Designing a nanobody against a SKP1-like protein

Let's begin with an isoleucine. It sits on a helix of our target, a SKP1-like protein, where a run of largely nonpolar side chains gives way to a charged loop. Our binder, a nanobody, lies across this surface, using both its framework and its three binding loops, CDR1, CDR2 and CDR3. Every structure and every effect on binding here is inferred by computation, and none has been measured.

Here is the target: MSSFAAESKTEGIKLISHEGESFSVPIEVAKMSALVSTMLSGDEEEDQDKEIPLPNVKAPILAKVIEFCKHHVTDPMTPFEKPLKDADLTKLIQEFYATFIMSTDNDTLYHLTLAANYLDISPLLDLCSARIASFIKDKTVEQIRENLNIVCDFTPEEEAQVREENKWADDL

And here is the starting nanobody: EVQLQASGGGLVQAGGSLRLSCAASRSIRNILFDGWYRQAPGKQRELVASIGSNGLTVYPDSVKGRFAISRDNAENTVYLQMNSLKPEDTAVYYCNTLDLLRGDFWGQGTQVTVSS

In silico complex, binder last:
Amino acid sequence: MSSFAAESKTEGIKLISHEGESFSVPIEVAKMSALVSTMLSGDEEEDQDKEIPLPNVKAPILAKVIEFCKHHVTDPMTPFEKPLKDADLTKLIQEFYATFIMSTDNDTLYHLTLAANYLDISPLLDLCSARIASFIKDKTVEQIRENLNIVCDFTPEEEAQVREENKWADDL
Amino acid sequence: EVQLQASGGGLVQAGGSLRLSCAASRSIRNILFDGWYRQAPGKQRELVASIGSNGLTVYPDSVKGRFAISRDNAENTVYLQMNSLKPEDTAVYYCNTLDLLRGDFWGQGTQVTVSS
């Protein structure tokens, strides 16, 4: 049996975005996602052109996820200490990861966080969480709102409103 | 629907300790951060502690080393251990959960009063 047909260990896995765009990645990159790893369990000898649909991840976000994972497989990110020691991530982790996350706008950061959670990519979720935490550290409530572009509920009445506005999410 | 119930406040002398609890009425599936905020009369609500789903914690300098946040996932409960309390810690304390899909949830406040 040739290595082409029997082995998908070094062959591309096709990750299919919400829009249907195909991203070919090495199997070790794809396996950074526990979700994708679970989908790849079983007979991988027939997976020359295996396609993994990711309908909840848009192409621009998936591209960034793949960029992160490709770098991480060769240079794993330094784990964050608890508590977070500094709001400046360049002091805490390798420059690639600090630059990667600090260059994102808040909308992209939010969607990247959702993607990392959905795909179960722990180090990416850690990076996104640390970036969000850096907005929180030593900030007033008003500053936190501005950085996260969210509405903070100051009263129990506002809390009830937020809960009502998000009730539909239980069906996702 | 999810409801957060804050409890454990009270009157304590300076130097004392209190443990606040924030119990969720049901599991929150996509928690990014849980947090404790406080509001003194005439002041804005401010962060006192935050903990991420991955255990990452954040404290402002005003409470660092004195307060500790923790989460018990089995009990759907977040705790704030407050040690070495000072009169300036007197406030209403609110718990909060940031959910990735559903936004913020806030508990009702619990009063902490620190006497000199």
């Amino acid at each position: 049996m040739s290595s082409f047909a029997a082995e998908s260990k070094t062959e591309g896995i096709k990750l299919i975005s919400h829009e249907g765009e195909s991203f070919s990645v090495p199997i070790e990159v794809a396996k950074m996602s526990a979700l994708v790893s679970t989908m790849l369990s079983g007979d991988e000898e027939e997976d020359q052109d295996k396609e993994i649909p990711l309908p909840n991840v848009k192409a621009p976000i998936l591209a960034k996820v793949i960029e992160f994972c490709k770098h991480h497989v060769t240079d794993p990110m330094t784990p964050f200490e608890k508590p977070l020691k500094d709001a400046d991530l360049t002091k805490l982790i390798q420059e690639f990861y600090a630059t990667f996350i600090m260059s994102t706008d808040n909308d992209t950061l939010y969607h990247l966080t959702l993607a990392a959670n959905y795909l179960d990519i722990s180090p990416l979720l850690d990076l996104c969480s640390a970036r969000i935490a850096s907005f929180i550290k030593d900030k007033t409530v008003e500053q936190i709102r501005e950085n996260l572009n969210i509405v903070c509920d100051f009263t129990p009445e506002e809390e009830a409103q937020v809960r009502e506005e998000n009730k539909w999410a239980d069906d996702l | 629907e999810v409801q957060l119930q804050a409890s454990g406040g009270g009157l304590v002398q300076a130097g004392g300790s209190l443990r606040l609890s924030c119990a969720a009425s049901r599991s929150i599936r996509n928690i990014l951060f849980d947090g404790w905020y406080r509001q003194a009369p005439g002041k804005q609500r401010e962060l006192v502690a935050s903990i991420g789903s991955n255990g990452l914690t954040v404290y402002p300098d005003s409470v660092k080393g004195r307060f500790a946040i923790s989460r018990d996932n089995a009990e759907n409960t977040v705790y704030l251990q407050m040690n070495s309390l000072k009169p300036e810690d007197t406030a209403v304390y609110y718990c909060n959960t940031l959910d990735l899909l559903r936004g913020d949830f806030w508990g009702q406040g619990t009063q902490v009063t620190v006497s000199s």

We number each chain sequentially, without an antibody numbering scheme, so our isoleucine is target I136. The binder's framework residue L47 rests against it, while Y37 and R45 meet target V141. CDR1 covers target I132 and its neighbours, CDR2 runs alongside target P83 and L84, and CDR3 reaches the helix carrying target L114. All mutations are in the binder.

Design 1. If Y59V, L101R and F105Y are tested together, they should come out behind the starting design. In CDR3, the new arginine keeps the leucine's contact with target L114 and adds a salt bridge and a backbone hydrogen bond to target D153, while Y105 grazes target F154. But in CDR2, valine gives up the tyrosine's contact with target P83 and its backbone hydrogen bond to target K137. The binder also shifts, pulling R45 and L47 off target V141 and I136. Those losses may outweigh the salt bridge, and we keep the starting design.

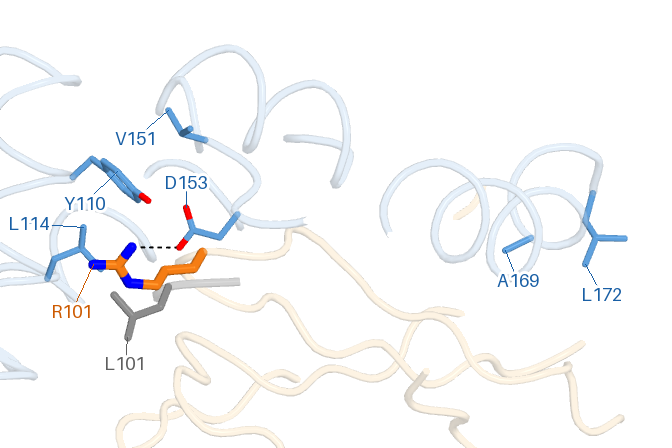
L101R is shown near target L114 and D153, with the old side chain gray, the new one orange and target residues blue. Throughout, dashed lines are the polar contacts of just the one model drawn; the text follows the consensus of the predictions, so the two can differ.

Design 2. There is reason to expect that N54V with G103A makes binding weaker. In CDR2, N54 hydrogen-bonds to target D126 and, through its backbone, to target K82. Valine lies against target L125 and D126 but makes neither bond. Position 103 in CDR3 stays marginal. As the binder moves, CDR3 gains contacts, but F33 leaves target S129 and Y59 loses its bond to target K137. The missing hydrogen bonds are a plausible cost.

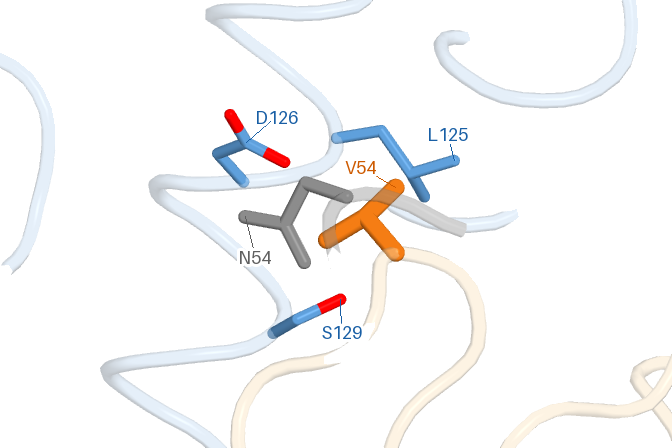
N54V is shown with target L125, D126 and S129.

Design 3. Combining F33V, S50Y and V58Y likely disfavors complex formation, and strongly. F33 in CDR1 had covered target S129, I132 and A133. In CDR2, S50 had brushed target I136, and V58 had rested on target A133 and K137. The variant cannot be placed reliably, so we have no new contacts to inspect. Removing one ring and adding two could leave a hollow in one place and crowding in another.

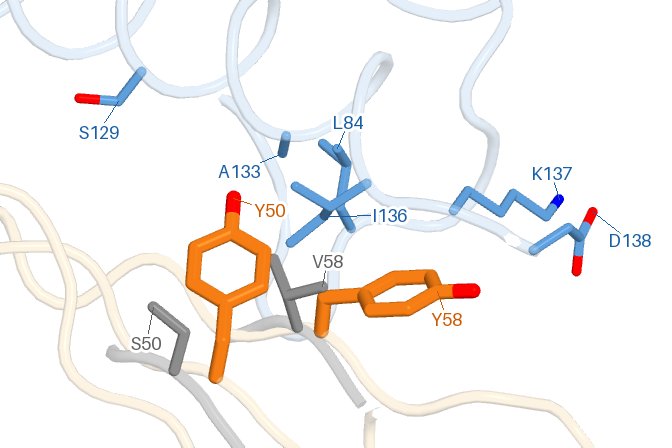
V58Y and S50Y are shown with target A133, I136 and K137.

Design 4. The short version for S50D with T57N: likely worse binding. Locally, little changes in CDR2. Residue 50 still skims target I136, and asparagine keeps the threonine's contact with target P83 and its backbone pairing with target L84. Y59, however, loses its hydrogen bond to target K137. An acid beside a nonpolar isoleucine may also be costly, since charged groups prefer water.

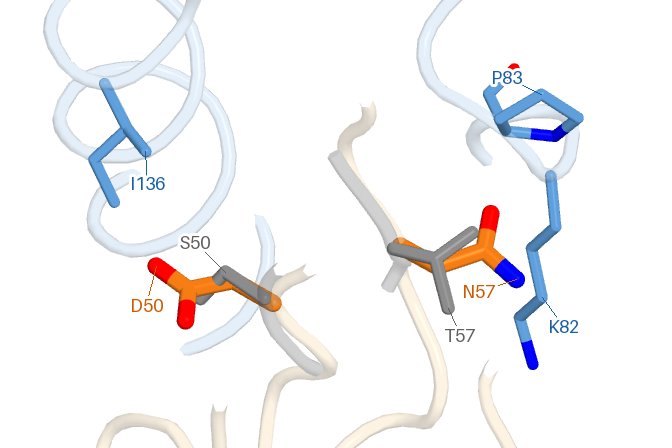
T57N and S50D are shown with target K82, P83 and I136.

Design 5. Put L56R, T57W and R102T to the test, and they should fall far behind the best design so far. L56 had nestled against target L84 and A130, next to the backbone pairing made by T57, whereas R102 in CDR3 had hardly reached target V162. No dependable binding arrangement emerges. Charge and bulk in this close-fitting stretch of CDR2 are the natural suspects, though we cannot separate the mutations.

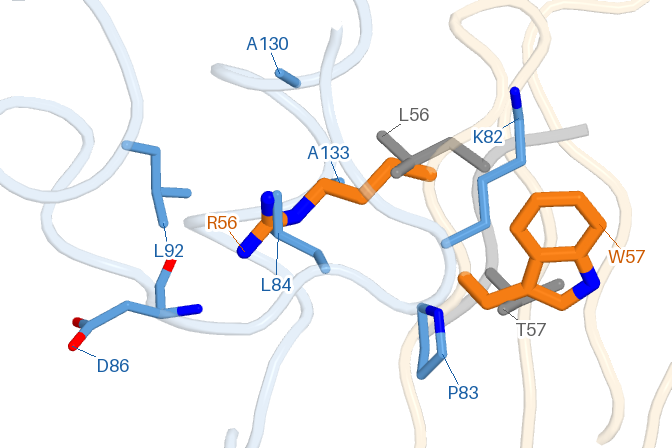
L56R and T57W are laid onto the earlier design's pose, near target P83, L84 and A130.

Design 6. We have reason to expect that L100S alone makes binding much weaker. This CDR3 leucine lies across target T113, L114 and N117, with its backbone hydrogen-bonded to target Y110. With serine, the binder's placement becomes uncertain. Serine has the same backbone to offer, so the inference is that this helix needs the leucine's nonpolar bulk.

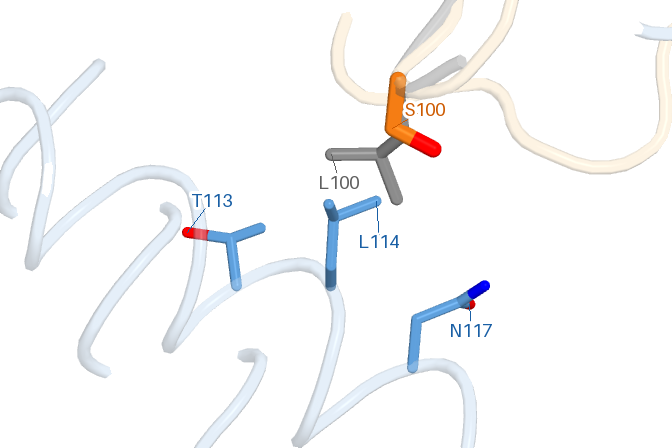
L100S is laid onto the earlier design's pose, beside target T113, L114 and N117.

Design 7. L98F with R102K likely works against complex formation. Both CDR3 positions actually gain contacts. Residue 98, previously without a steady partner, reaches target I150, and the lysine meets target A169 and forms a salt bridge with target D170. But the binder shifts, and F33 leaves target S129, I132 and A133 for V141. The new contacts may come at the price of better ones.

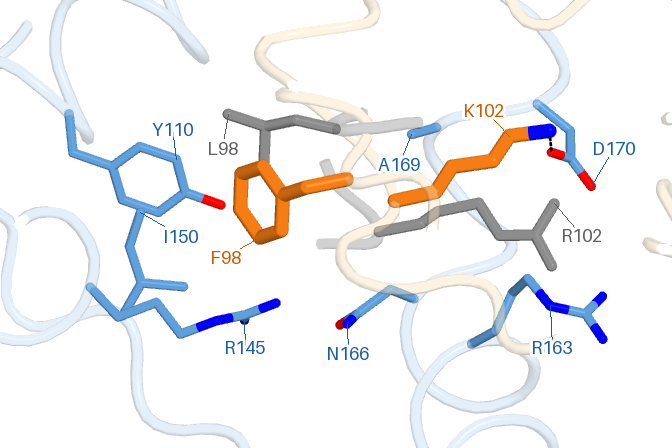
R102K and L98F are shown with target I150, A169 and D170.

Design 8. In brief, for L56Q with T57Y: likely much worse binding. We are back at the CDR2 segment that fits against target P83, L84 and A130, and the modelling finds no convincing complex. As in design 5, a polar residue replaces the leucine and a large ring replaces the threonine. Either could disturb the backbone pairing with target L84.

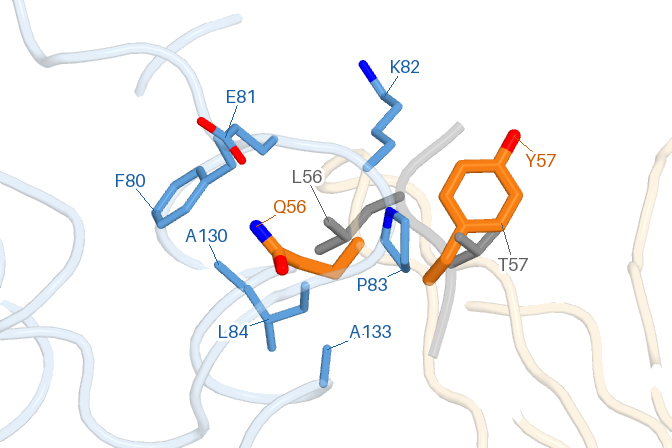
L56Q and T57Y are laid onto the earlier design's pose, near target P83, L84 and A130.

Design 9. If we test L56F, L100F and L101T, they should trail the best design so far by a wide margin. L56 had touched target L84 and A130, while L100 and L101 had shared target L114. The variant has no trustworthy placement. Phenylalanine is nonpolar too, but its flat ring may not fit where a branched leucine does, and the threonine could also contribute.

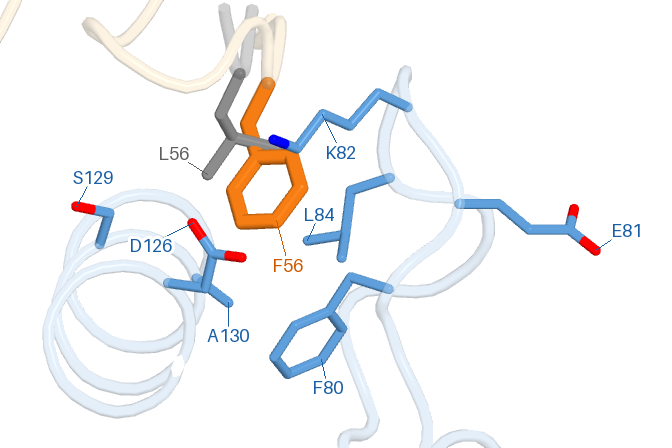
L56F is shown with target F80, K82, L84 and A130.

Design 10. We can expect R26N with F105Y to make binding neither stronger nor weaker. Neither position 26 in CDR1 nor position 105 in CDR3 holds a steady target contact, before or after. This suggests that F105Y was not the main trouble in design 1. We stay with the starting design.

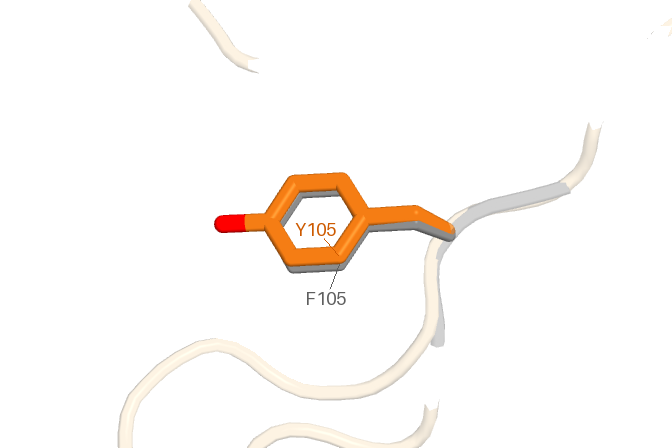
F105Y is shown with the old binder laid onto the new pose and no target residue close enough to draw.

Design 11. F33L on its own likely disfavors complex formation by a large margin. The phenylalanine had spread over target S129, I132 and A133, and with leucine we can no longer say where the binder sits. Serine and alanine are small, so this face of the helix may need a broad ring to cover it. That would also fit design 3, which had valine here.

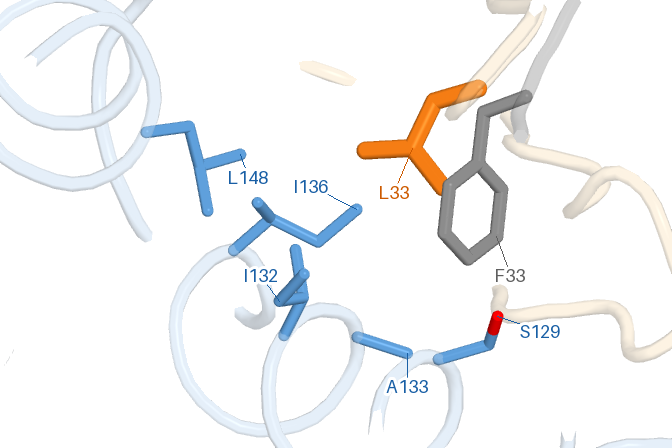
F33L is shown with target S129, I132, A133 and I136.

Design 12. The short version for L98I with D104A: likely better binding. In CDR3, isoleucine settles against target V151, where leucine had no lasting contact, and residue 104 trades a glancing touch on target V162 for one on C152. The framework also engages the loop after target I136: binder E46 meets target T140, binder P60 meets target D138, and binder L47 pairs backbones with target K139. Either the new branching or the removal of a charge might permit this closer fit. We carry both mutations forward.

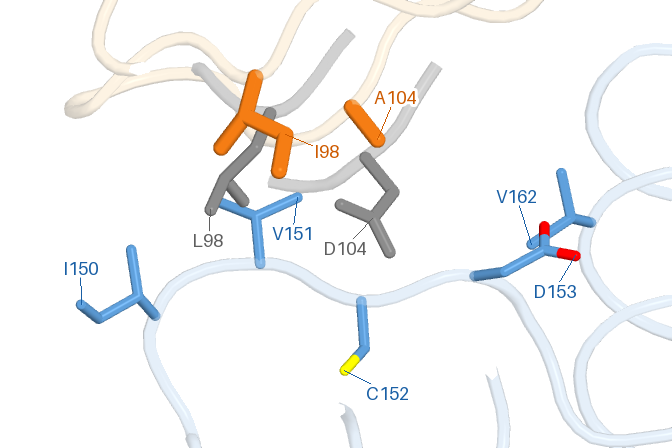
D104A and L98I are shown with target V151, C152 and V162.

Design 13. If G103L is tested, it should come out ahead of the best design so far, design 12. Glycine only grazed target V151, and leucine gives CDR3 a nonpolar side chain to press against it, which plausibly explains the gain. The binder shifts too, bringing N30 to target L114 and L32 to target Y110. F33 moves from target S129, I132 and A133 onto I136, so leaving its original patch need not be harmful. We keep G103L.

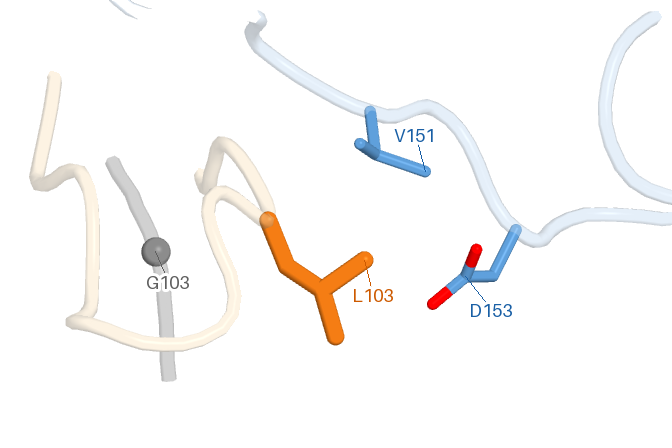
G103L is shown with target V151 and D153.

Design 14. There is reason to expect that L56I with Y59M makes binding much weaker. Isoleucine keeps contact with target K82, L84 and A130, exchanging A133 for F80. Methionine gives up the tyrosine's hold on target P83 and scarcely reaches target K137. Nearby, binder N54 loses its packing and hydrogen bond with target S129. Aromatic rings sit well on proline, so losing Y59 may matter, as in design 1, though neither design isolates it. We keep design 13.

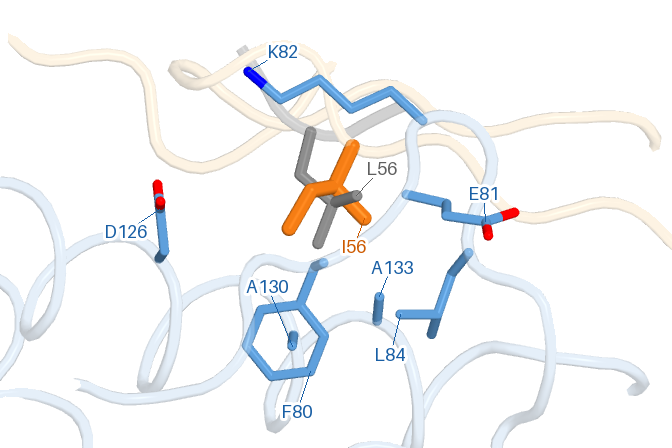
L56I is shown with target F80, L84, A130 and A133.

Design 15. Together, G52F, N54T and L101W likely favor complex formation. In CDR2, G52 had no steady contact, and phenylalanine now spans target S129, I132, A133 and I136, reclaiming the patch that F33 vacated. Threonine stays against target L125 but drops the asparagine's hydrogen bonds to target D126 and S129. In CDR3, L101 had by now disengaged, and tryptophan reaches target L114, V162 and A169. The binder shifts, losing some contacts, including those CDR1 had just gained at target Y110 and L114, while R45 and L47 pair backbones with target V141 and K139. The added aromatic packing may outweigh the losses, but the credit belongs to the set, and we carry all three forward.

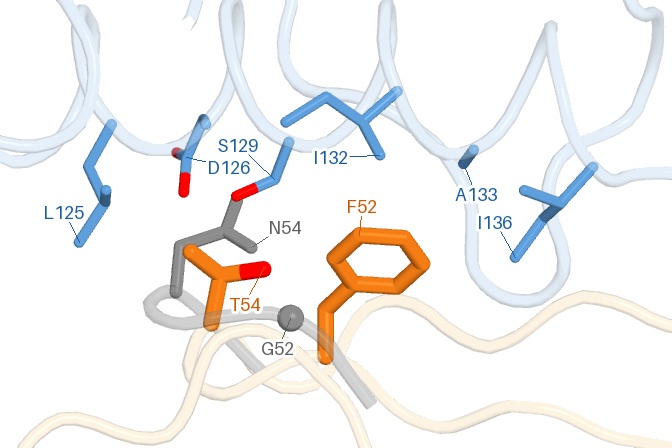
N54T and G52F are shown with target L125, S129, I132, A133 and I136.

Design 16. In short, for R29M, V58P and R102P: likely far worse binding than design 15. Residue 29 in CDR1 remains at the fringe. P58 keeps target A133 but loses K137, and P102 keeps target Y110 but loses I150. Binder P60 and D61 lose their packing and hydrogen bond with target D138, although L100 regains its bond to target Y110. Proline restricts the backbone, which may explain why the disturbance spreads.

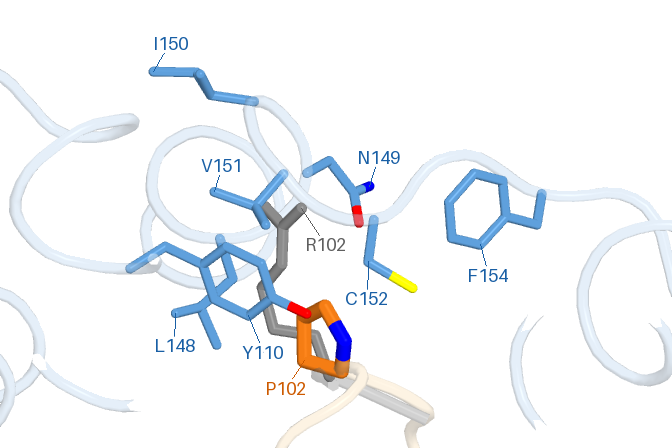
R102P is shown with target Y110 and I150.

Design 17. Tested together, S50F and F105W should finish behind the best design so far. In CDR2, phenylalanine turns the serine's light touch on target I136 into real packing, while in CDR3, tryptophan loosens the contact F105 had made with target R163. In the framework, Q44 leaves target T140, and the backbone bonds to target V141 and K139 disappear. A ring at position 50 may wedge the framework away, and we keep neither mutation.

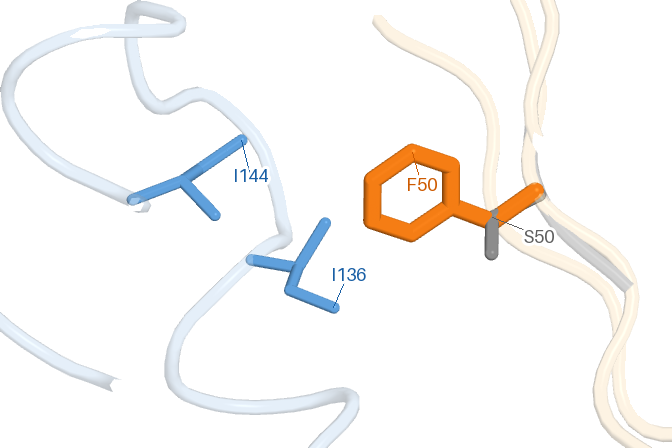
S50F is shown with target I136 and I144.

That leaves design 15 as the best overall. It carries G52F, N54T, L98I, L101W, G103L and D104A, has a confidently modelled interface, and is predicted to bind far better than the starting nanobody.

Here is its sequence: EVQLQASGGGLVQAGGSLRLSCAASRSIRNILFDGWYRQAPGKQRELVASIFSTGLTVYPDSVKGRFAISRDNAENTVYLQMNSLKPEDTAVYYCNTIDLWRLAFWGQGTQVTVSS

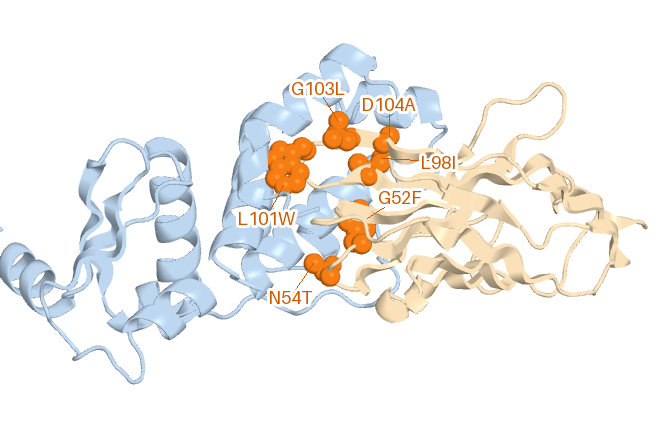
The whole final complex is shown with the target pale blue, the binder pale orange and the side chains that differ from the start as orange spheres.

So what does this target want? The predictions favor aromatic cover for the target helix from S129 to I136, supplied by binder F33 and F52. In CDR3, they favor substantial nonpolar side chains: L100 and W101 around target L114, and L103, which ends up against target F154, E159 and V162. Along target P83 and L84, they favor keeping the binder's leucine at 56, a compact residue at 57 and tyrosine at 59. The framework carries part of the interface too, with the backbones of R45 and L47 bonded to target V141 and K139.

The predictions argue most directly against shrinking binder F33 or L100. Less certainly, because these mutations came in groups, they argue against polar residues at 56, large rings at 57, charge or bulk at 50, and proline at 58 or 102. Above all, they favor added nonpolar packing that leaves the framework seated, over a new salt bridge or ring that costs the binder its hold elsewhere.